# Side-chain edits in an antibody Fv directed at a RidA family protein

The site on this RidA family protein poses a problem of mixed chemistry. It combines an N-terminal strand and loop, an alanine-rich helix, and acidic side chains lying near arginines. An antibody Fv must cover nonpolar surface here while accommodating exposed backbone and both signs of charge. All structures and binding effects described below are computed, and none is measured.

Target sequence: MKALAPQSIAAPFGHYSHGIAAGPVVVTSGQLALCPDGSIPEGVEAQADFVFAALRAILAEDGLDFSDVLRFSSFVTRREDMKGYMAARDRACAGLAVKPASTLMIVSGFTRPEFLVEIEALALRRG

Starting design: VH: QVQLQQSGAELARPGASVKLSCKASGYTFTGYNINWVKQRTGQGLEWIGEIKPRNGETYYNEKFKGKATLTADKSSSTAYMQLSSLTSEDSAVYFCTRSKFDMKKGAYITDYWGQGTLVTVSA VL: QAVVTQESALTTSPGETVTLTCRSSTGAERLKPFGNWVQEKPDHLFTGLIGGASYRFPGVPARFSGSLIGDKAALTITGAQTEDEAIYFCALRRRGRWVFGGGTKLTVL

The two are predicted to dock like this:
């Protein structure tokens, strides 16, 4: 197994990896919108944009991009935030010939109340 | 402002080892990977390996496993490459370069390069 | 294994526009996020020029531009200068490693 540890995003908060590649399978941990300077973007759409950028950084450690993603699993804390999340997702997936599978759930919260969205990816190594 | 300052030229005999250094300044050392590249005279570039300074993880071109050993010292912002069991095939200029995935541009970049260290292996 | 292919040599004149190209055996789609252009001048002076197919690094003269043309990455020098005589490498990030093309020697006469 190979850990995917981009230097451009904040280090994991504990004993876990941002991403793992094993054989054809690549998975990421759920990403939250914590900037390296400790700030958190305001609003679900800005947070989701940041989280998608973090997912790109993790996948890029293995030379993958969103065309390799099979599924995004996404979690928001409020129903009114679904639109803002979907706007960010649609931008992130714009231009893909095949869009990933998608799960979106409303959950009660994350590790800090400022976090409004968390997203993880399952990807497949190709070529 | 960003600078990768490499150590001076090395003259070594076959079978010896040398340790090259690459001192970073003008940026946050742990925010970038350090990659090492070999260039023999009149030849192209060969990627040797990469170190992630934040946690010390290394990745090697299979051709250089057992030849090169990469380390980094966060306190001095310096990356190192040790070349062991030197042969004439190791005579080359060796470069360090920083790289990362730039989240704003959505691109993996390698923008700053060290000045190179000449290694000469002679019987 | 990925193979990165470049012209071996090109000749131009001061003031001319010249385009260098880069093709990956793994296809063109990876060149946008993972392709870089690097200049080597005499004395082993390496300078990054372009990342992400089109992003010019700070301090790089505006006459250098990057693009995708068909299945290739392109480095265009608009109004070549004598100091642009150099070797230009295409570098591709893939599977955690860097793969370099053979380099294009640009002569400016």
């Amino acid at each position: 197994m190979k850990a995917l540890a981009p230097q451009s995003i904040a280090a994991p908060f504990g004993h876990y990896s941002h991403g793992i590649a094993a054989g054809p399978v690549v998975v990421t941990s759920g990403q939250l919108a914590l900037c390296p300077d400790g700030s958190i973007p305001e609003g679900v759409e800005a947070q989701a944009d940041f989280v998608f950028a973090a997912l790109r950084a993790i996948l890029a450690e293995d030379g993958l991009d969103f065309s390799d993603v099979l599924r995004f699993s996404s979690f928001v804390t409020r129903r009114e935030d679904m639109k803002g999340y979907m706007a960010a997702r649609d931008r992130a997936c714009a231009g893909l010939a095949v869009k990933p599978a998608s799960t979106l759930m409303i959950v009660s919260g994350f590790t800090r109340p400022e976090f409004l969205v968390e997203i993880e990816a399952l990807a497949l190594r190709r070529g | 402002q960003v600078q990768l300052q490499q150590s001076g030229a090395e003259l070594a005999r076959p079978g010896a080892s040398v340790k090259l250094s690459c001192k970073a300044s003008g940026y946050t050392f742990t925010g970038y990977n350090i990659n090492w590249v070999k260039q023999r005279t009149g030849q192209g570039l060969e990627w040797i390996g990469e170190i992630k300074p934040r946690n010390g993880e290394t990745y090697y071109n299979e051709k250089f496993k057992g030849k090169a050993t990469l380390t980094a010292d966060k306190s001095s912002s310096t990356a190192y490459m040790q070349l062991s069991s030197l042969t004439s095939e190791d005579s080359a200029v060796y470069f360090c370069t920083r790289s990362k995935f730039d989240m704003k541009k959505g691109a993996y970049i390698t923008d700053y390069w060290g000045q190179g260290t000449l290694v000469t292996v002679s019987a | 294994q990925a193979v990165v292919t470049q012209e071996s040599a090109l000749t131009t004149s001061p003031g001319e526009t010249v385009t260098l190209t880069c093709r990956s055996s793994t296809g063109a789609e990876r060149l946008k996020p993972f392709g870089n252009w690097v200049q080597e001048k005499p004395d082993h002076l390496f300078t990054g020029l372009i990342g992400g197919a089109s992003y010019r690094f700070p301090g790089v003269p505006a006459r250098f531009s990057g693009s995708l043309i068909g299945d290739k990455a392109a480095l265009t020098i608009t109004g070549a200068q004598t100091e642009d005589e150099a070797i230009y490498f295409c570098a591709l990030r893939r599977r955690g490693r860097w793969v370099f093309g053979g380099g294009t020697k640009l002569t400016v006469l």

Numbering is sequential along each chain and follows no antibody scheme. Binder residues are labelled heavy or light, and unlabelled residues belong to the target. Each variant is made from, and compared with, the working design, meaning the best design up to that point.

## 1. Heavy chain, position 101

Introduced into the binder, heavy F101->Y gives a predicted affinity that is conserved. In CDR-H3, either ring lies against helix residues R56, A57 and A60, while the backbone hydrogen-bonds to S8. The added hydroxyl finds no partner on the target, which may explain the indifference. The working design keeps phenylalanine.

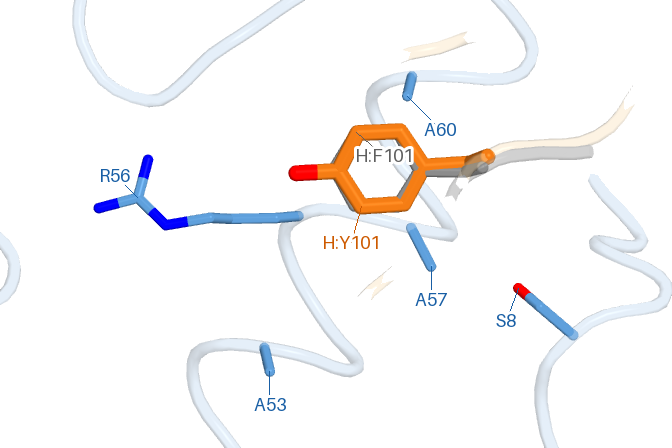
Heavy F101->Y near target S8, R56, A57 and A60, with the old side chain in gray, the new one in orange and target residues in blue. Each close-up shows one of several predicted models, with close polar atoms joined by dashes; a bond that most other predictions lack is treated as absent in the text.

## 2. Heavy 101 and 108, light 30 and 95

If heavy F101->L/heavy Y108->V/light R30->S/light R95->K is applied, binding is predicted to fall sharply. The variant cannot be placed reliably on the target, so its contacts are unknown. The edits remove the rings covering R56, A57, A60 and E61, take away the charge paired with D65 and D68, and shorten a side chain beside R125. Their effects cannot be separated, and none is kept.

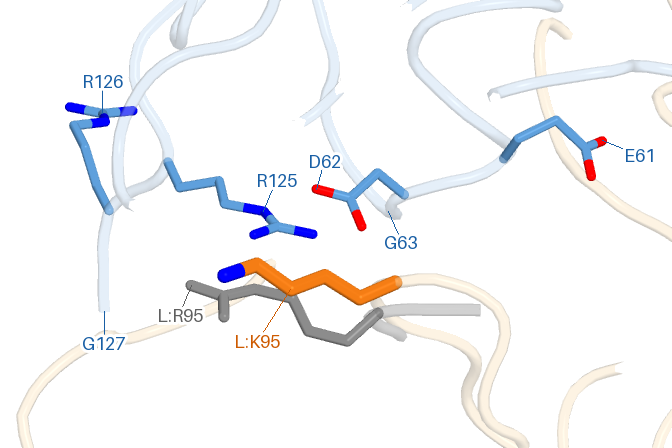
Light R95->K, with the variant laid onto the earlier design's pose, near target E61, D62, R125 and R126.

## 3. Heavy 52 and light 96

Heavy K52->R/light G96->F likely makes the binder tighter than the working design, by prediction. In CDR-H2, arginine preserves the salt bridge with E61 and adds a hydrogen bond to the A5 backbone. In CDR-L3, phenylalanine replaces glycine's backbone hydrogen bond to E61 with packing against K2, L4 and E61.

Nearby, heavy E50 no longer faces the like charge of E61, although light R93 loses its salt bridge to that residue. Added nonpolar burial is a plausible source of the gain, but either edit could contribute. Both are carried forward.

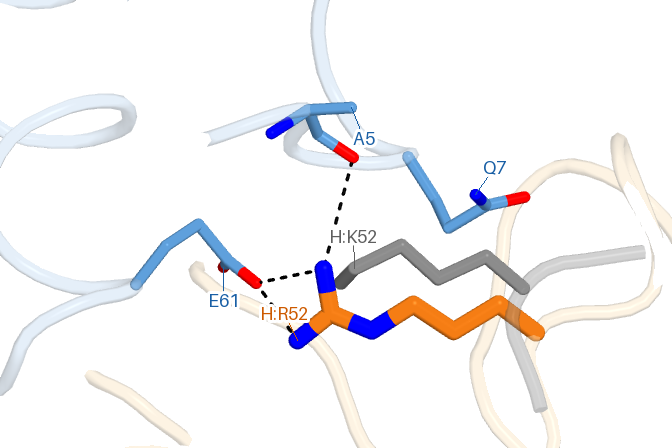
Heavy K52->R beside target A5, Q7 and E61.

## 4. Light chain, position 29

Within the binder, light E29->R increases the modelled affinity. This CDR-L1 glutamate pairs with R126, whereas arginine forms a salt bridge with D68 and a hydrogen bond to S67. Neighbouring light R30 also gains a hydrogen bond to the G63 backbone and loses its close approach to R126. Engaging the acidic patch appears more valuable than pairing with R126, and the edit joins the working design.

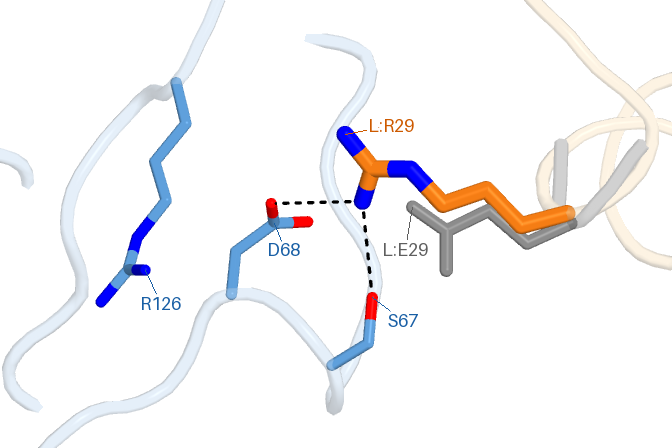
Light E29->R among target S67, D68 and R126.

## 5. Heavy 54 and light 95

With heavy R54->Y/light R95->K, the predicted affinity is compromised. Heavy R54, in CDR-H2, hydrogen-bonds to the backbone of Q7 and I9. Tyrosine gives up those bonds, instead bonding to the A5 backbone and resting on A5, P6 and Q7. Lysine at light 95 still touches D62 but loses the salt bridge, while remaining near the positive R125. Either loss could be responsible, and both arginines stay.

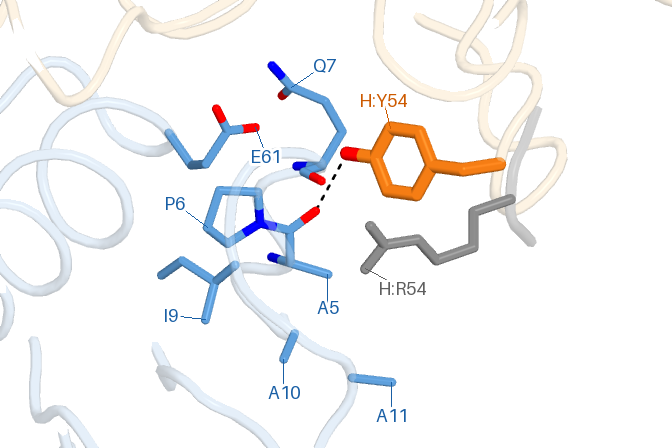
Heavy R54->Y along the target loop containing A5, P6, Q7, I9 and A11.

## 6. Heavy 31 and light 34

On applying heavy G31->A/light F34->L, binding is expected to drop steeply. Heavy 31, in CDR-H1, only grazes the Q7 loop as either residue. Light F34, in CDR-L1, covers A60, G63 and L64 at the end of the helix, whereas leucine merely brushes G63. That lost coverage is the likelier cause, although this pair alone cannot establish it. The variant is discarded.

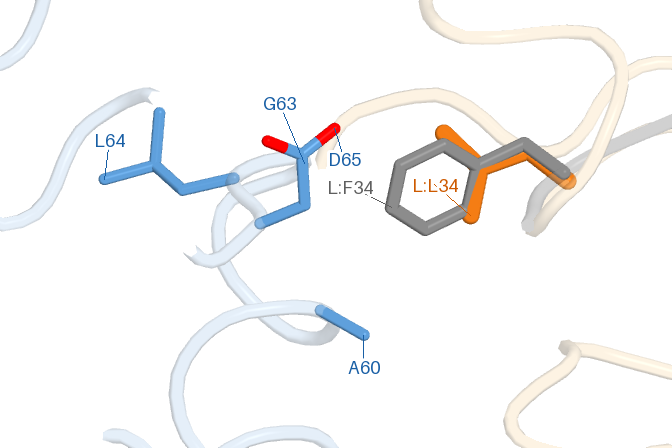
Light F34->L against target A60, G63 and L64.

## 7. Heavy chain, position 31

Heavy G31->A alone leaves the binder neither tighter nor looser in the prediction. Alanine, like glycine, makes only marginal contact with Q7 and S8, and it is not adopted. Its neutrality points to light F34->L as the source of the large loss in variant 6. The flat aromatic ring probably covers this shallow surface better than a branched side chain can.

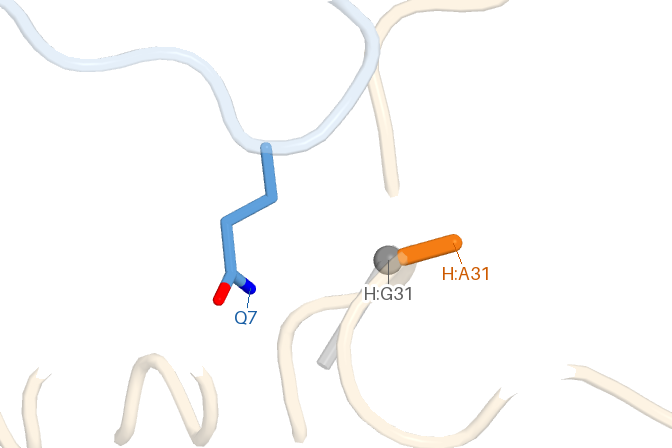
Heavy G31->A next to target Q7.

## 8. Heavy chain, position 59

The heavy Y59->R edit greatly decreases the computed affinity. This CDR-H2 tyrosine packs against K2 on the N-terminal strand, while arginine instead hydrogen-bonds to the A3 backbone. Light R93, light R94 and light R95 all gain polar contacts, though light R95 stops packing on D62.

The contacts do not readily explain so large a loss. Replacing a ring with a positive charge beside K2 may be costly. Tyrosine is retained.

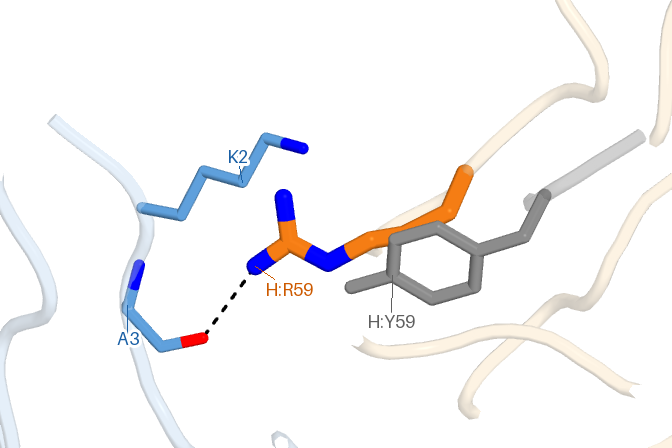
Heavy Y59->R beside target K2 and A3.

## 9. Heavy 52 and light 96

Introducing heavy R52->H/light F96->G gives a predicted affinity that is severely compromised. Histidine keeps the hydrogen bond to the A5 backbone but, being shorter and mostly uncharged, forms no salt bridge with E61. Glycine gives up the ring's packing on K2 and E61, and heavy M103 also loses contact with F50. Stripping both a countercharge and a cover from E61 plausibly explains the result. The working design stands.

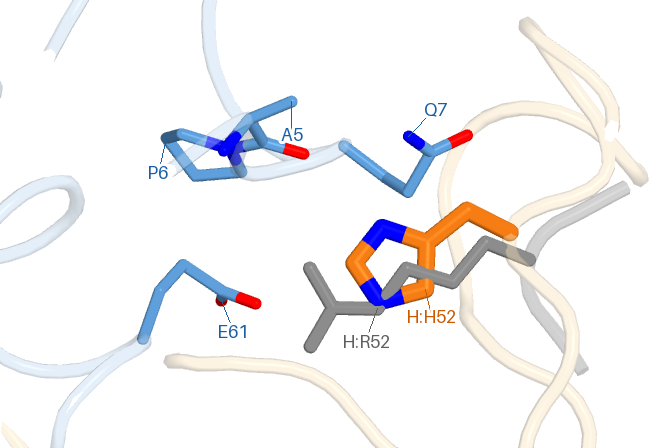
Heavy R52->H near target A5, Q7 and E61.

## 10. Heavy 30, 54 and 59, light 96

If heavy T30->Q/heavy R54->K/heavy Y59->A/light F96->L is applied, modelled binding goes down substantially. Heavy 30 stays at the fringe of Q7, and leucine at light 96 still packs on K2, L4 and E61. Lysine at heavy 54 keeps the bonds to the Q7 and I9 backbone but loses the packing on Q7 and A11, while alanine at heavy 59 no longer reaches K2. The heavy 59 change echoes variant 8, but no edit is isolated and all are dropped.

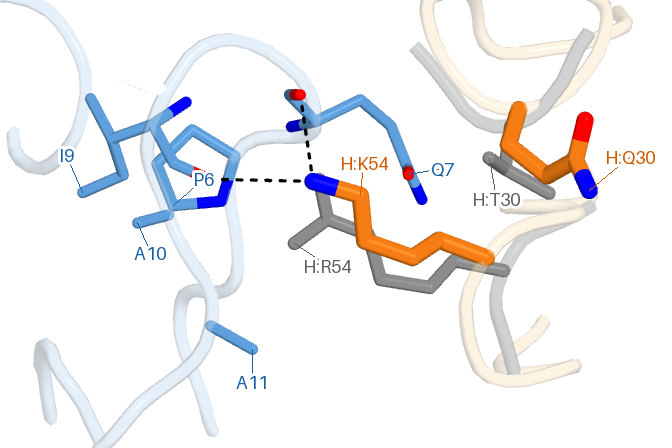
Heavy R54->K/heavy T30->Q near target Q7, I9 and A11.

## 11. Heavy 31, 103 and 105, light 94

Heavy G31->S/heavy M103->L/heavy K105->H/light R94->L is predicted to make a tighter binder. In CDR-H3, leucine occupies methionine's nonpolar site against I9, F50 and A53, without reaching A54. Heavy 31 remains peripheral, and neither heavy 105 nor light 94 has a lasting target contact before or after.

The contacts leave the gain unexplained. A less flexible side chain at heavy 103 or the removal of unpaired positive charge might help. All four edits enter the working design.

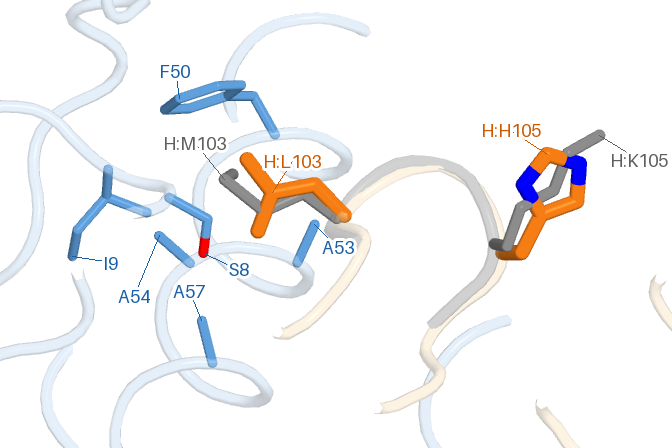
Heavy M103->L/heavy K105->H, with target I9, F50, A53 and A54.

## 12. Heavy 31, 32 and 103, light 96

Within the binder, heavy S31->L/heavy Y32->S/heavy L103->N/light F96->H lowers the expected affinity. Heavy 31 stays marginal, and heavy 32 keeps its backbone hydrogen bond to Q7. Asparagine at heavy 103 leaves I9, F50 and A53 to bond with S8, while histidine at light 96 exchanges packing for hydrogen bonds to K2 and the E61 backbone. Heavy Y108 also loses its packing on the helix. The new polar contacts apparently fail to repay the lost burial, and the set is rejected.

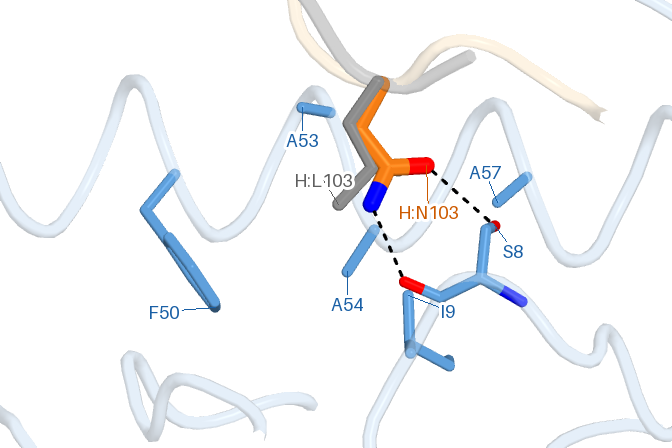
Heavy L103->N near target S8, I9, F50 and A53.

## 13. Light 29 and 96

Light R29->E/light F96->G yields a reduced predicted affinity. Glutamate still hydrogen-bonds to S67, but it loses the D68 salt bridge and sits near the like-charged D65. Glycine leaves K2 and L4 uncovered. The result agrees with variants 3 and 4, though it does not apportion the loss, and neither reversion is kept.

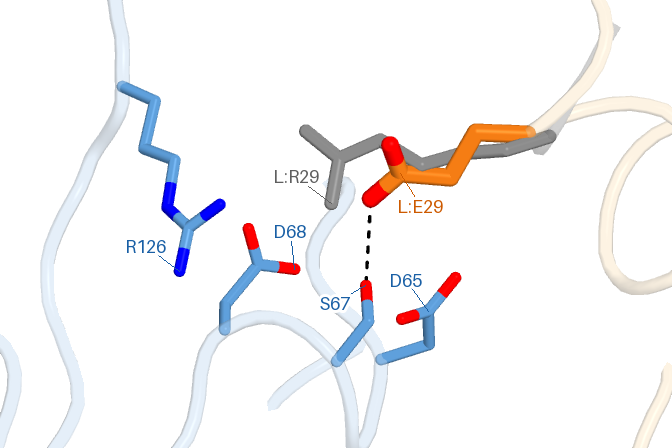
Light R29->E among target D65, S67, D68 and R126.

## 14. Heavy 52, light 29, 30 and 96

If heavy R52->H/light R29->E/light R30->K/light F96->G is applied, binding is predicted to decline. Histidine again lacks the E61 salt bridge, and glycine again forfeits the ring's packing. Glutamate at light 29 pairs with R126 but lies close to D68, while lysine at light 30 preserves the salt bridges to D65 and D68. The first, second and last edits thus offer the more evident explanations. The working design is unchanged.

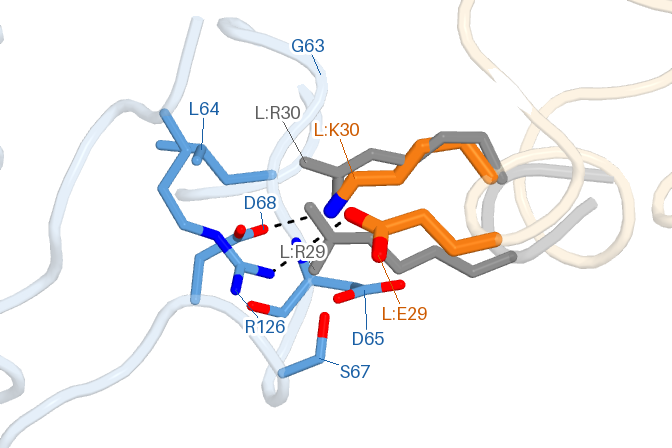
Light R30->K/light R29->E facing target D65, S67, D68 and R126.

## 15. Heavy 31 and light 96

Heavy S31->G/light F96->G makes the binder looser, according to the prediction. Heavy 31 hardly meets the target as either residue. Glycine at light 96 loses the hold on K2, L4 and E61, and packing also lapses between heavy Y108 and E61 and between light R95 and D62. The missing ring is the probable cause, since heavy 31 contributes so little contact. Both edits are set aside.

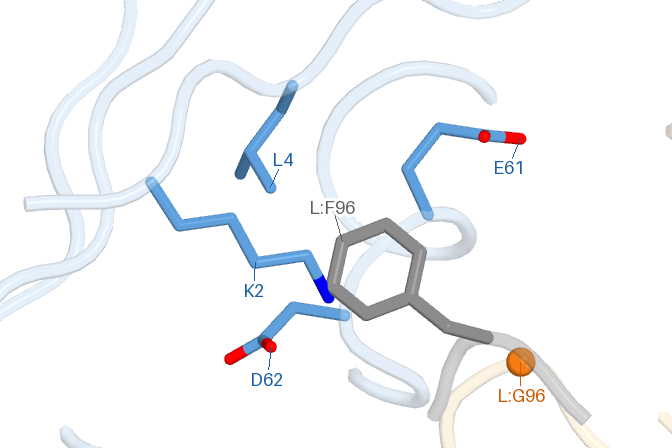
Light F96->G opposite target K2, L4, E61 and D62.

## 16. Light chain, position 30

Light R30->K does not appreciably alter the modelled affinity. Lysine maintains the salt bridges with D65 and D68, trading packing on L64 for packing on D65 and a hydrogen bond to the G63 backbone. This CDR-L1 position seems to depend on positive charge more than on which side chain supplies it. Arginine remains in place.

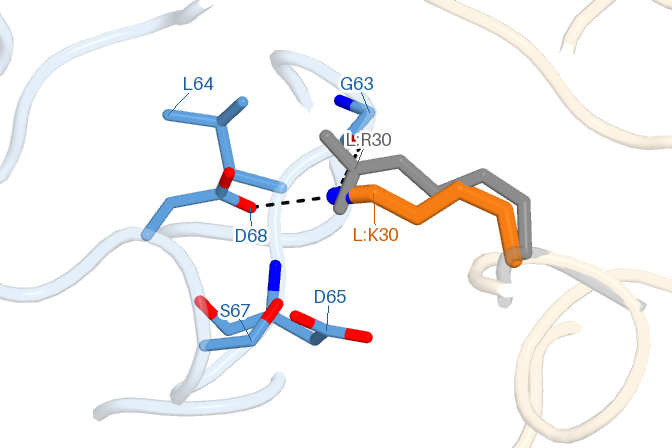
Light R30->K beside target G63, L64, D65 and D68.

## 17. Heavy chain, position 108

Introduced into the binder, heavy Y108->K gives a weaker predicted affinity. This CDR-H3 tyrosine packs on A60 and E61 and hydrogen-bonds to E61. Lysine forms a salt bridge with E61 but loses the packing. Because heavy R52 already pairs with that carboxylate, another charge probably adds less than the ring provides. The edit is not kept.

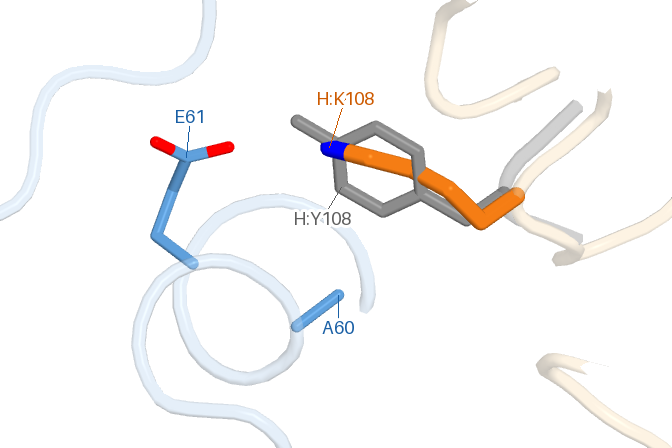
Heavy Y108->K against target A60 and E61.

## The resulting design

The best design overall is variant 11, which also carries the edits of variants 3 and 4. It is predicted to bind far better than the starting design, with a confidently modelled interface.

Final design: VH: QVQLQQSGAELARPGASVKLSCKASGYTFTSYNINWVKQRTGQGLEWIGEIRPRNGETYYNEKFKGKATLTADKSSSTAYMQLSSLTSEDSAVYFCTRSKFDLKHGAYITDYWGQGTLVTVSA VL: QAVVTQESALTTSPGETVTLTCRSSTGARRLKPFGNWVQEKPDHLFTGLIGGASYRFPGVPARFSGSLIGDKAALTITGAQTEDEAIYFCALRLRFRWVFGGGTKLTVL

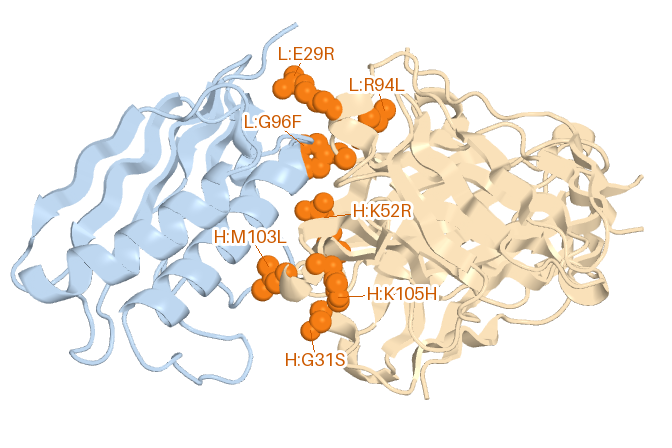
The whole final complex, with the target in pale blue, the binder in pale orange and side chains that differ from the start as orange spheres.

## What the target asks of a binder

The predictions favor aromatic coverage of the helix and N-terminal strand: phenylalanine or tyrosine at heavy 101, tyrosine at heavy 59 and heavy 108, and phenylalanine at light 34. They also favor a large nonpolar residue at light 96 and an aliphatic one at heavy 103, although those positions change only alongside others.

Positive charge is favored where it meets a carboxylate: heavy R52 at E61, light R95 at D62, light R29 at D68, and arginine or lysine at light 30 by D65 and D68. Heavy R54 suits the exposed backbone of Q7 and I9, while heavy 31 tolerates small residues.

The predictions argue against an acidic residue at light 29, glycine at light 96 and leucine at light 34. They also discourage trading a well-packed side chain for a polar or charged one, even when the replacement gains a hydrogen bond or salt bridge.